Researcher: The target is a colicin D immunity protein domain-containing protein from Staphylococcaceae: MEDKEMLMMIIKDYIEKKITTEIFQRYYFSIYNFYIDYDELNEFDYENFKKVSELVDFYDDNDEVEYPHFNNRKYFDEKIHEIYNNLLY

The starting binder is an 89-residue minibinder: MSEKEESLEEAERITDGLEEVAEEGYDKDDEEDVEEFVDEVLEVAADEGVNLSEEVAEMFADAFLAKRAGEVSAETFKLFQIGLAAALQ

Computed backbone of the complex, before any changes:
């Protein structure tokens, strides 16, 4: 299985709610940082997978939301969907 | 054979050993059963020459028992095997 297909499958499983947010964060982090050969990804794909990695690194479901108009989970999910759609094209 | 391919084959052999162990019946929702199964993951890995951290063994034990309970698809479980392979590198 190619590295792009592997990362796409992880993201898709999260979007379809086949895995929990916590499992998605742990496994995406591990595979992206320690298993993937970045040289096999084109620049566009790499930049988008890197954005997912940053979202995964910073998201904490236990953080209290103190700012108006901010829903940490909604923001996370919307960005993941957006990035997944970018990678389809 | 590359390190990536060797690590995945090793994760697959560990998984095969766990299928035999799991015939005894472990309830994924019983904390004592899960703790016992984590010890079995460590032992099966050690038999393959691999010393897993307890954290990695816990993550894989949870995924394996969820797969056997029908809560995790075979496709999604493959991601957990790849996650284990990443930890072996």
């Amino acid at each position: 299985m190619e590295d792009k297909e592997m990362l796409m499958m992880i993201i898709k499983d999260y979007i379809e709610k086949k895995i929990t947010t916590e499992i998605f964060q742990r496994y995406y982090f591990s595979i992206y940082n320690f298993y993937i050969d970045y040289d096999e990804l084109n620049e566009f794909d790499y930049e988008n997978f890197k954005k997912v990695s940053e979202l995964v690194d910073f998201y904490d479901d236990n953080d209290e939301v103190e700012y108006p108009h901010f829903n940490n989970r909604k923001y996370f999910d919307e960005k993941i969907h957006e990035i997944y759609n970018n990678l389809l094209y | 054979m590359s390190e990536k391919e060797e690590s995945l084959e090793e994760a697959e052999r560990i998984t095969d050993g766990l299928e035999e162990v799991a015939e005894e019946g472990y309830d994924k929702d019983d904390e004592e059963d899960v703790e016992e199964f984590v010890d079995e993951v460590l032992e099966v890995a050690a038999d393959e020459g691999v010393n897993l951290s307890e954290e990695v063994a816990e993550m894989f034990a949870d995924a394996f028992l969820a797969k056997r309970a029908g809560e995790v698809s075979a496709e999604t479980f493959k991601l957990f095997q790849i996650g284990l392979a990443a930890a072996l590198q």

Where do they meet?

Modeller: The binder's fourth helix, helped by its first and third, covers a largely helical patch: the target's M6, M9, I10, I23, Y27, I31 and Y35, near charged D3, D13 and R26. Every structure and binding effect here is computed, not measured.

Researcher: Take each mutation as the binder's, and the best design so far as the baseline. Briefly: L8E with L79A, and binding?

Modeller: Predicted to impair it, leaving no reliable pose. L8 only grazes the target's Y35, while L79 rests against its M9 and I10. Alanine probably leaves that greasy patch underfilled, though the glutamate may contribute.

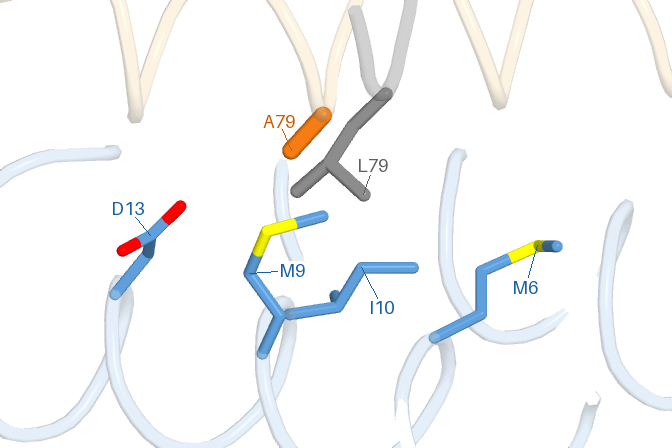
L79A beside M6, M9, I10 and D13, with the old side chain gray, the new one orange and target residues blue. Dashes in these pictures mark polar contacts in a single prediction; only those that persist from model to model count as bonds in the text.

Researcher: I'm tempted to drop I82M with A85V. Would I miss a better binder?

Modeller: No, drop it; predicted binding declines and the pose becomes uncertain. In helix 4, I82 touches the target's M6, I31 and Y35, and A85 meets Y35. Longer methionine or bulkier valine may fit poorly there.

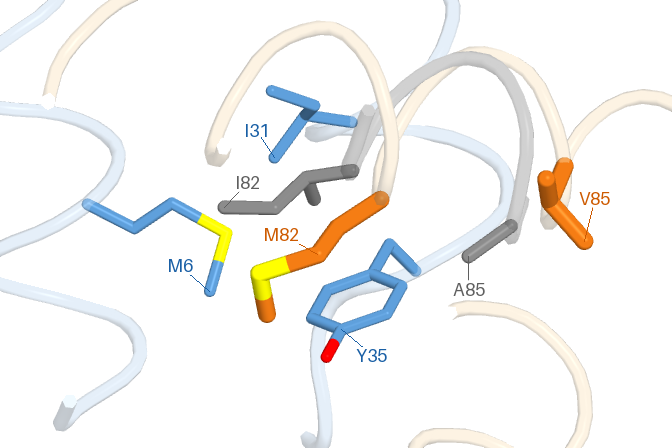
I82M and A85V with target M6, I31 and Y35.

Researcher: Can K4R with I82T be regarded as beneficial?

Modeller: No, it is predicted to be inconsequential. In helix 1, arginine keeps lysine's salt bridge to target D3, its hydrogen bond to the Y35 backbone and its packing against Y35. Threonine, branched like isoleucine, retains position 82's contacts. The baseline stays.

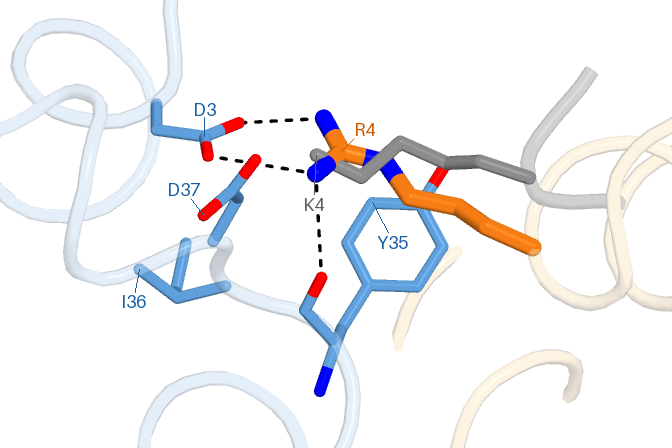
K4R with target D3, Y35, I36 and D37.

Researcher: I'm curious whether K4H with M59F holds the target more firmly.

Modeller: No, less firmly in the prediction, with no settled pose. Histidine is shorter and mostly uncharged, a poor partner for target D3. M59, in helix 3, lies against target R26 and Y27, where a rigid ring might not fit.

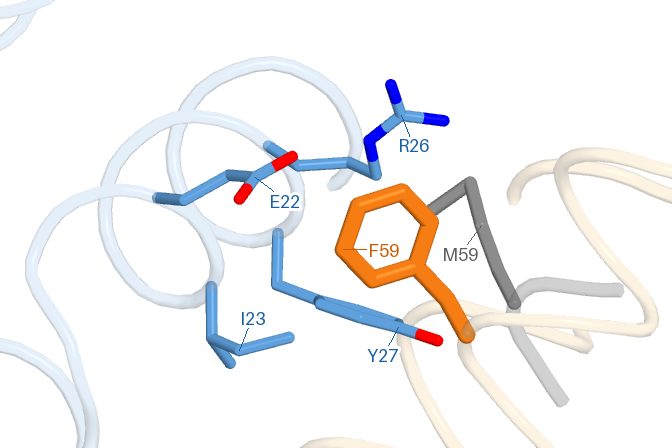
M59F with target E22, I23, R26 and Y27.

Researcher: Briefly: F60K, K78R and L79E?

Modeller: They impair predicted binding, and no dependable pose emerges. F60 just brushes the target's Y27, and K78 has no lasting contact. Putting a charge against its hydrophobic M9 and I10 makes L79E a suspect, but only that.

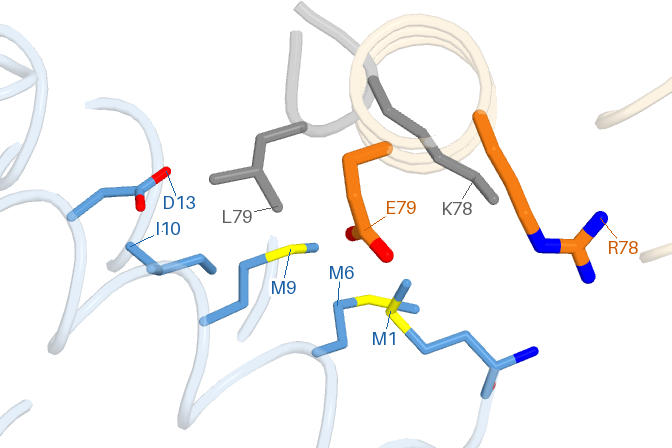
L79E and K78R, overlaid on the earlier pose, near target M6, M9, I10 and D13.

Researcher: Would dropping E75Q, F80Y and I82D mean missing a better binder?

Modeller: No; modelled binding declines, without a credible pose. E75 lies against target M9, and F80 against I23 and Y27. Aspartate at 82 could bury a charge among nonpolar side chains, although the three effects can't be separated.

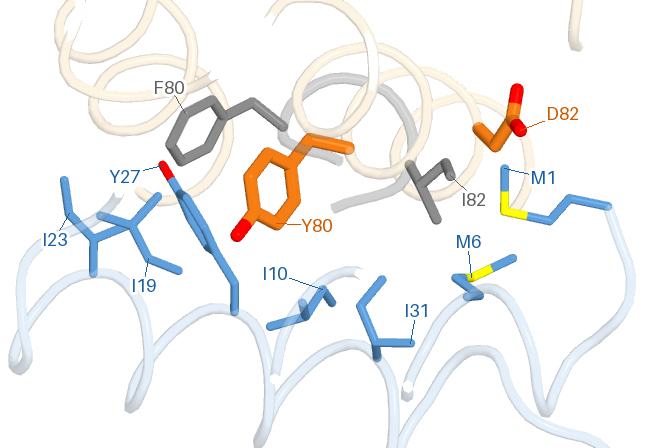
F80Y and I82D near target M6, I23, Y27 and I31.

Researcher: Is F80Y with A85K beneficial?

Modeller: No, it is predicted to be detrimental, with placement unresolved. Tyrosine adds a hydroxyl that needs a partner, and lysine puts a long, charged chain where alanine meets target Y35. Either might be responsible.

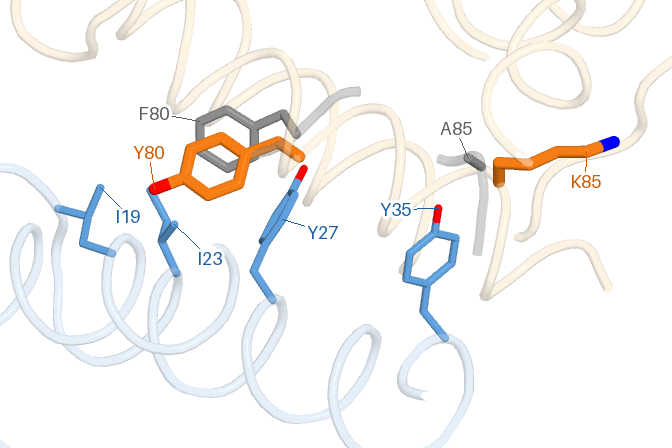
F80Y and A85K with target I19, I23, Y27 and Y35.

Researcher: Does F80I with I82D bind more firmly?

Modeller: No, less firmly as modelled, and the pose is doubtful. This variant removes the ring beside target I23 and Y27 and again puts a charge near I31, plausibly spoiling the packing at both places.

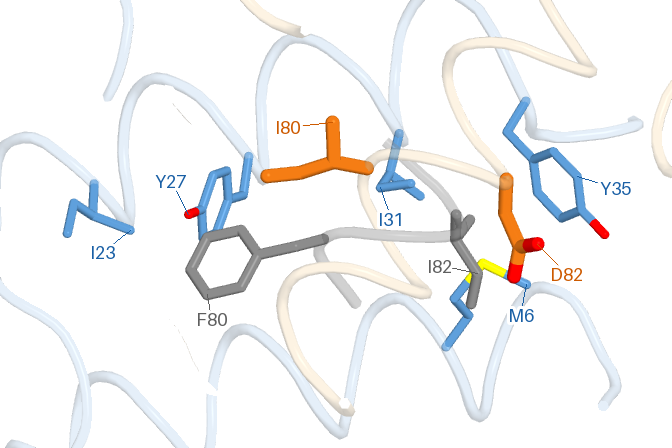
F80I and I82D with target M6, I23, Y27, I31 and Y35.

Researcher: Briefly: K4F with F80Q?

Modeller: Expected to impair binding, with no trustworthy pose. Phenylalanine cannot form K4's salt bridge or side-chain hydrogen bond, and polar glutamine seems a poor replacement for F80's ring.

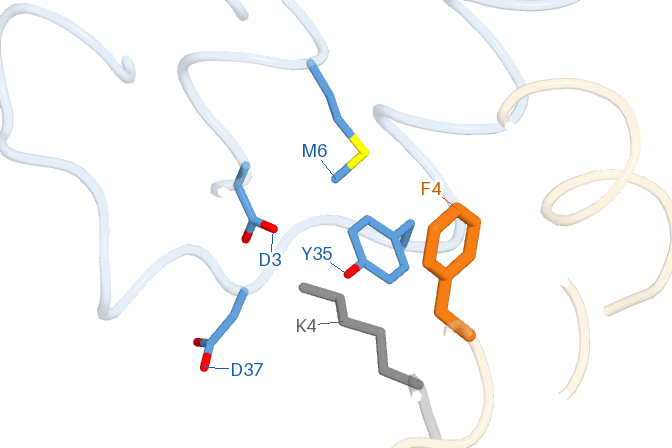
K4F with target D3, M6, Y35 and D37.

Researcher: I'm tempted to drop M59R with F80Y. Any loss?

Modeller: No, drop it; computed binding declines, and the binder has no clear position. Arginine might be repelled by the target's R26, which methionine lies against, but the tyrosine's share is unknown.

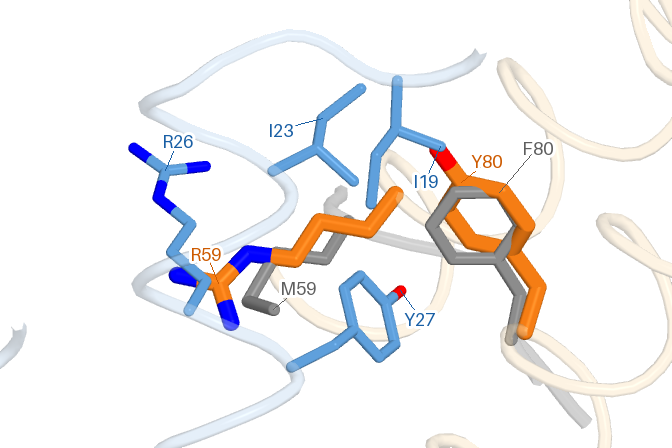
M59R and F80Y with target I19, I23, R26 and Y27.

Researcher: Can A85M with A86T be considered beneficial?

Modeller: No, the prediction is detrimental, again without a firm pose. Both alanines sit against the target's Y35, so larger side chains may hold helix 4 away.

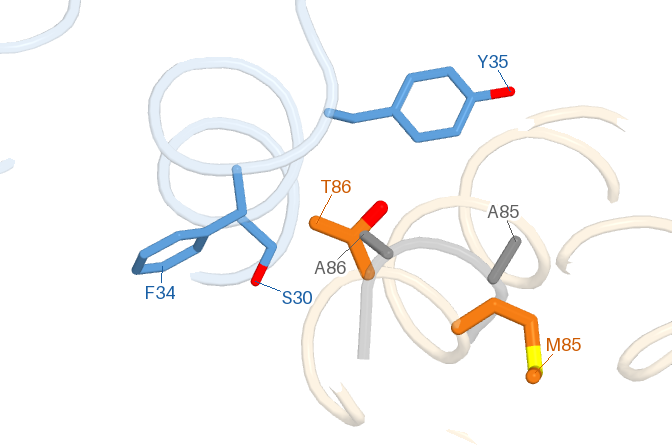
A85M and A86T with target S30, F34 and Y35.

Researcher: I wonder whether V72I with A87M leaves the target more firmly bound.

Modeller: Yes, far more firmly in the prediction, making this the new baseline. Loop position 72 has no persistent contact before or after. At 87, methionine reaches the target's F34, where alanine had no steady partner, probably extending the hydrophobic interface. The binder's D62 also gains a salt bridge to target R26, its F80 reaches I19, and its G83 backbone hydrogen-bonds to S30. Neither mutation is tested alone.

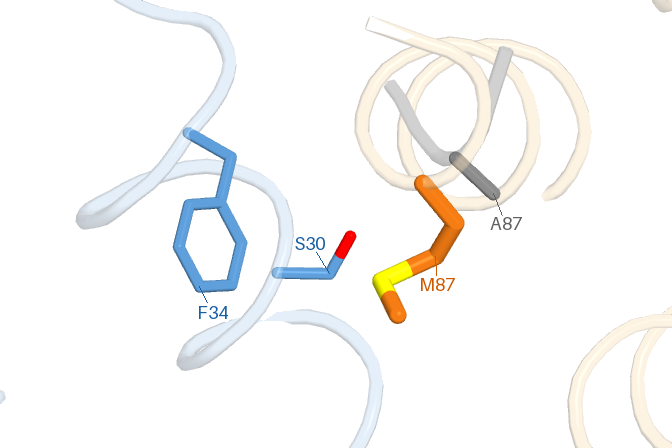
A87M with target S30 and F34.

Researcher: Briefly: A63L, F80Y and I82T on that baseline?

Modeller: They greatly impair predicted binding. Y80 hydrogen-bonds to target D13 but leaves I23, and the binder's T76 loses its own bond to D13. T82 keeps only Y35, giving up M6 and I31. In helix 3, A63 skims target Y27, but L63 finds no stable partner. The salt bridge to target R26 shifts from the binder's D62 to E55. Thinner hydrophobic packing may explain the decline.

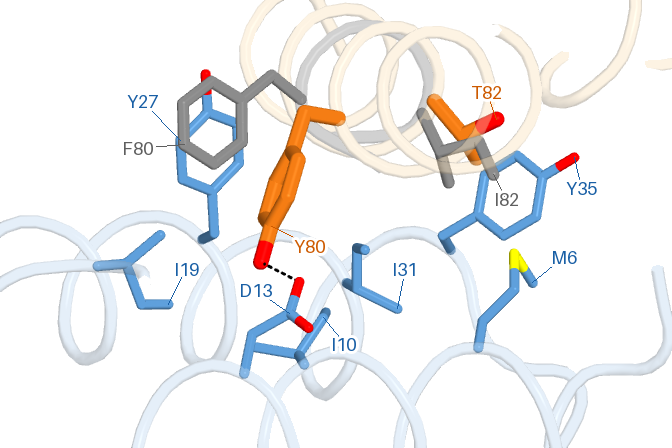
F80Y and I82T with target M6, D13, I19, Y27, I31 and Y35.

Researcher: Would dropping A86G with M87A cost me a better binder?

Modeller: No; predicted binding falls sharply, and the pose is no longer reliable. A86 nestles against target S30, F34 and Y35, and M87 against F34. Trimming both removes nonpolar surface, and glycine may loosen the helix.

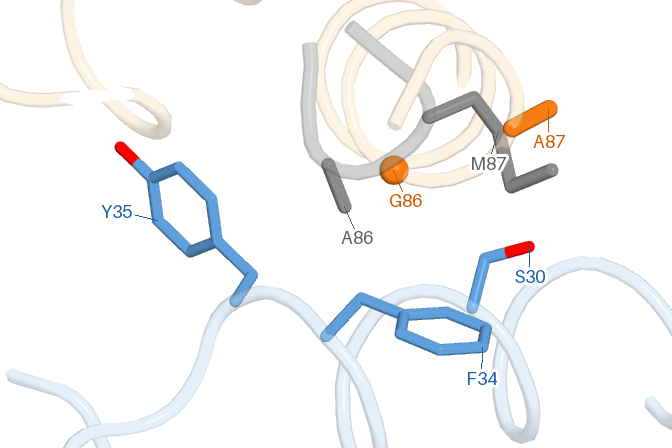
A86G and M87A with target S30, F34 and Y35.

Researcher: Can A63L, T76S and F80Y be regarded as beneficial?

Modeller: Yes, they are predicted to be beneficial and become the baseline. S76 keeps threonine's hydrogen bond to target D13, and Y80 adds another. L63 now covers Y27 and the I23 that Y80 leaves. The binder's M59 gains target E22 and I23, and its I72 reaches K18, though the salt bridges to D3 and R26 and I82's contact with I31 disappear.

The earlier variant with A63L and F80Y had I82T instead of T76S. Perhaps smaller serine lets tyrosine share D13, or isoleucine at 82 matters more here than in the starting design.

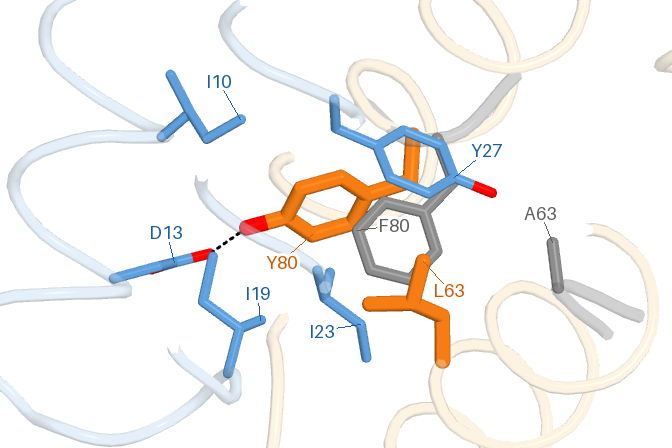
F80Y and A63L with target I10, D13, I19, I23 and Y27.

Researcher: I'm curious whether E75W, L79M and A86W bind more firmly still.

Modeller: No, far less firmly as computed. W75 touches target M1 and M9, as glutamate does. M79 keeps M6, M9 and I10 but trades I31 for M1, and W86 swaps S30 for F34 and Y35. These contacts don't explain so large a drop; excess bulk is one possibility.

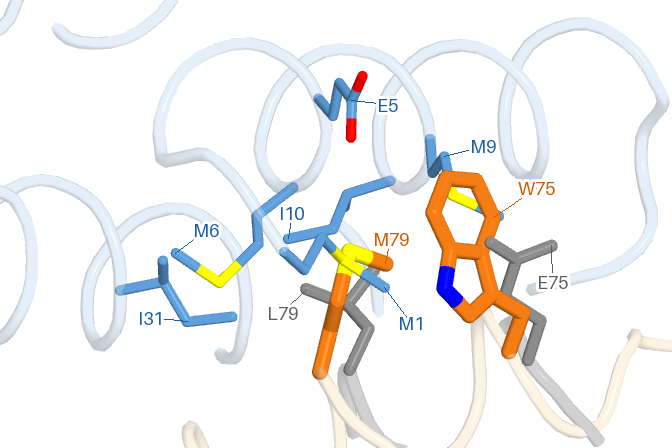
L79M and E75W with target M1, M6, M9, I10 and I31.

Researcher: Briefly: F64L with L79V?

Modeller: Predicted to improve binding, so both are kept. Position 64, in helix 3, has no sustained target contact either way. V79 keeps target M6 and I10, gains M1, and releases M9 and I31. A compact hydrophobe may seat better, or L64 may adjust the binder's own packing; the contacts don't settle it.

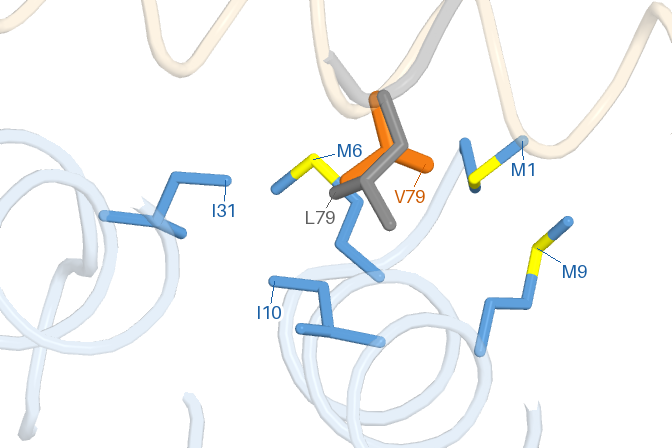
L79V with target M1, M6, M9, I10 and I31.

Researcher: Which design is best overall?

Modeller: That last variant, carrying A63L, F64L, V72I, T76S, L79V, F80Y and A87M. Its interface is confidently modelled, and its predicted binding is far better than the start's: MSEKEESLEEAERITDGLEEVAEEGYDKDDEEDVEEFVDEVLEVAADEGVNLSEEVAEMFADLLLAKRAGEISAESFKVYQIGLAAMLQ

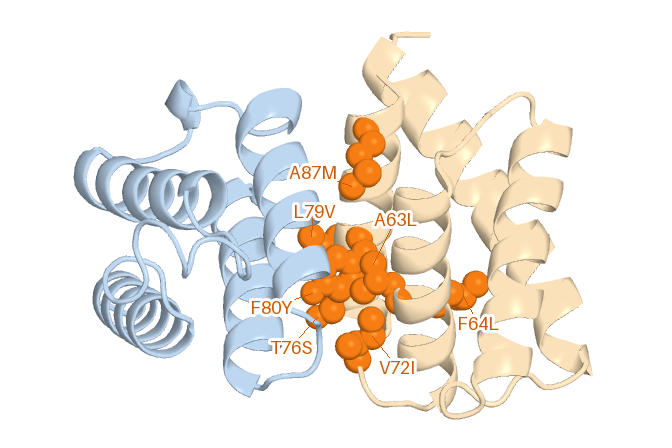
The final complex, target pale blue and binder pale orange, with side chains changed from the start as orange spheres.

Researcher: So what does this target want?

Modeller: The predictions favor moderately sized hydrophobes: binder V79 and I82 over the target's M6, I10 and Y35, and M59 and L63 over its I23 and Y27. They favor methionine at 87, which ends up against target R26, Y27 and S30, with alanines kept at 85 and 86. Polar groups have specific partners: lysine or arginine at 4 for the target's Y35 backbone, and S76 and Y80 for its D13, although tyrosine appears in a better variant only alongside L63 and S76.

They disfavor charges at 59, 79 and 82, alanine at 79, bulk at 85 and 86, and trimming 86 and 87 together. Each of these lessons comes from combined mutations, so no single position's role is proven.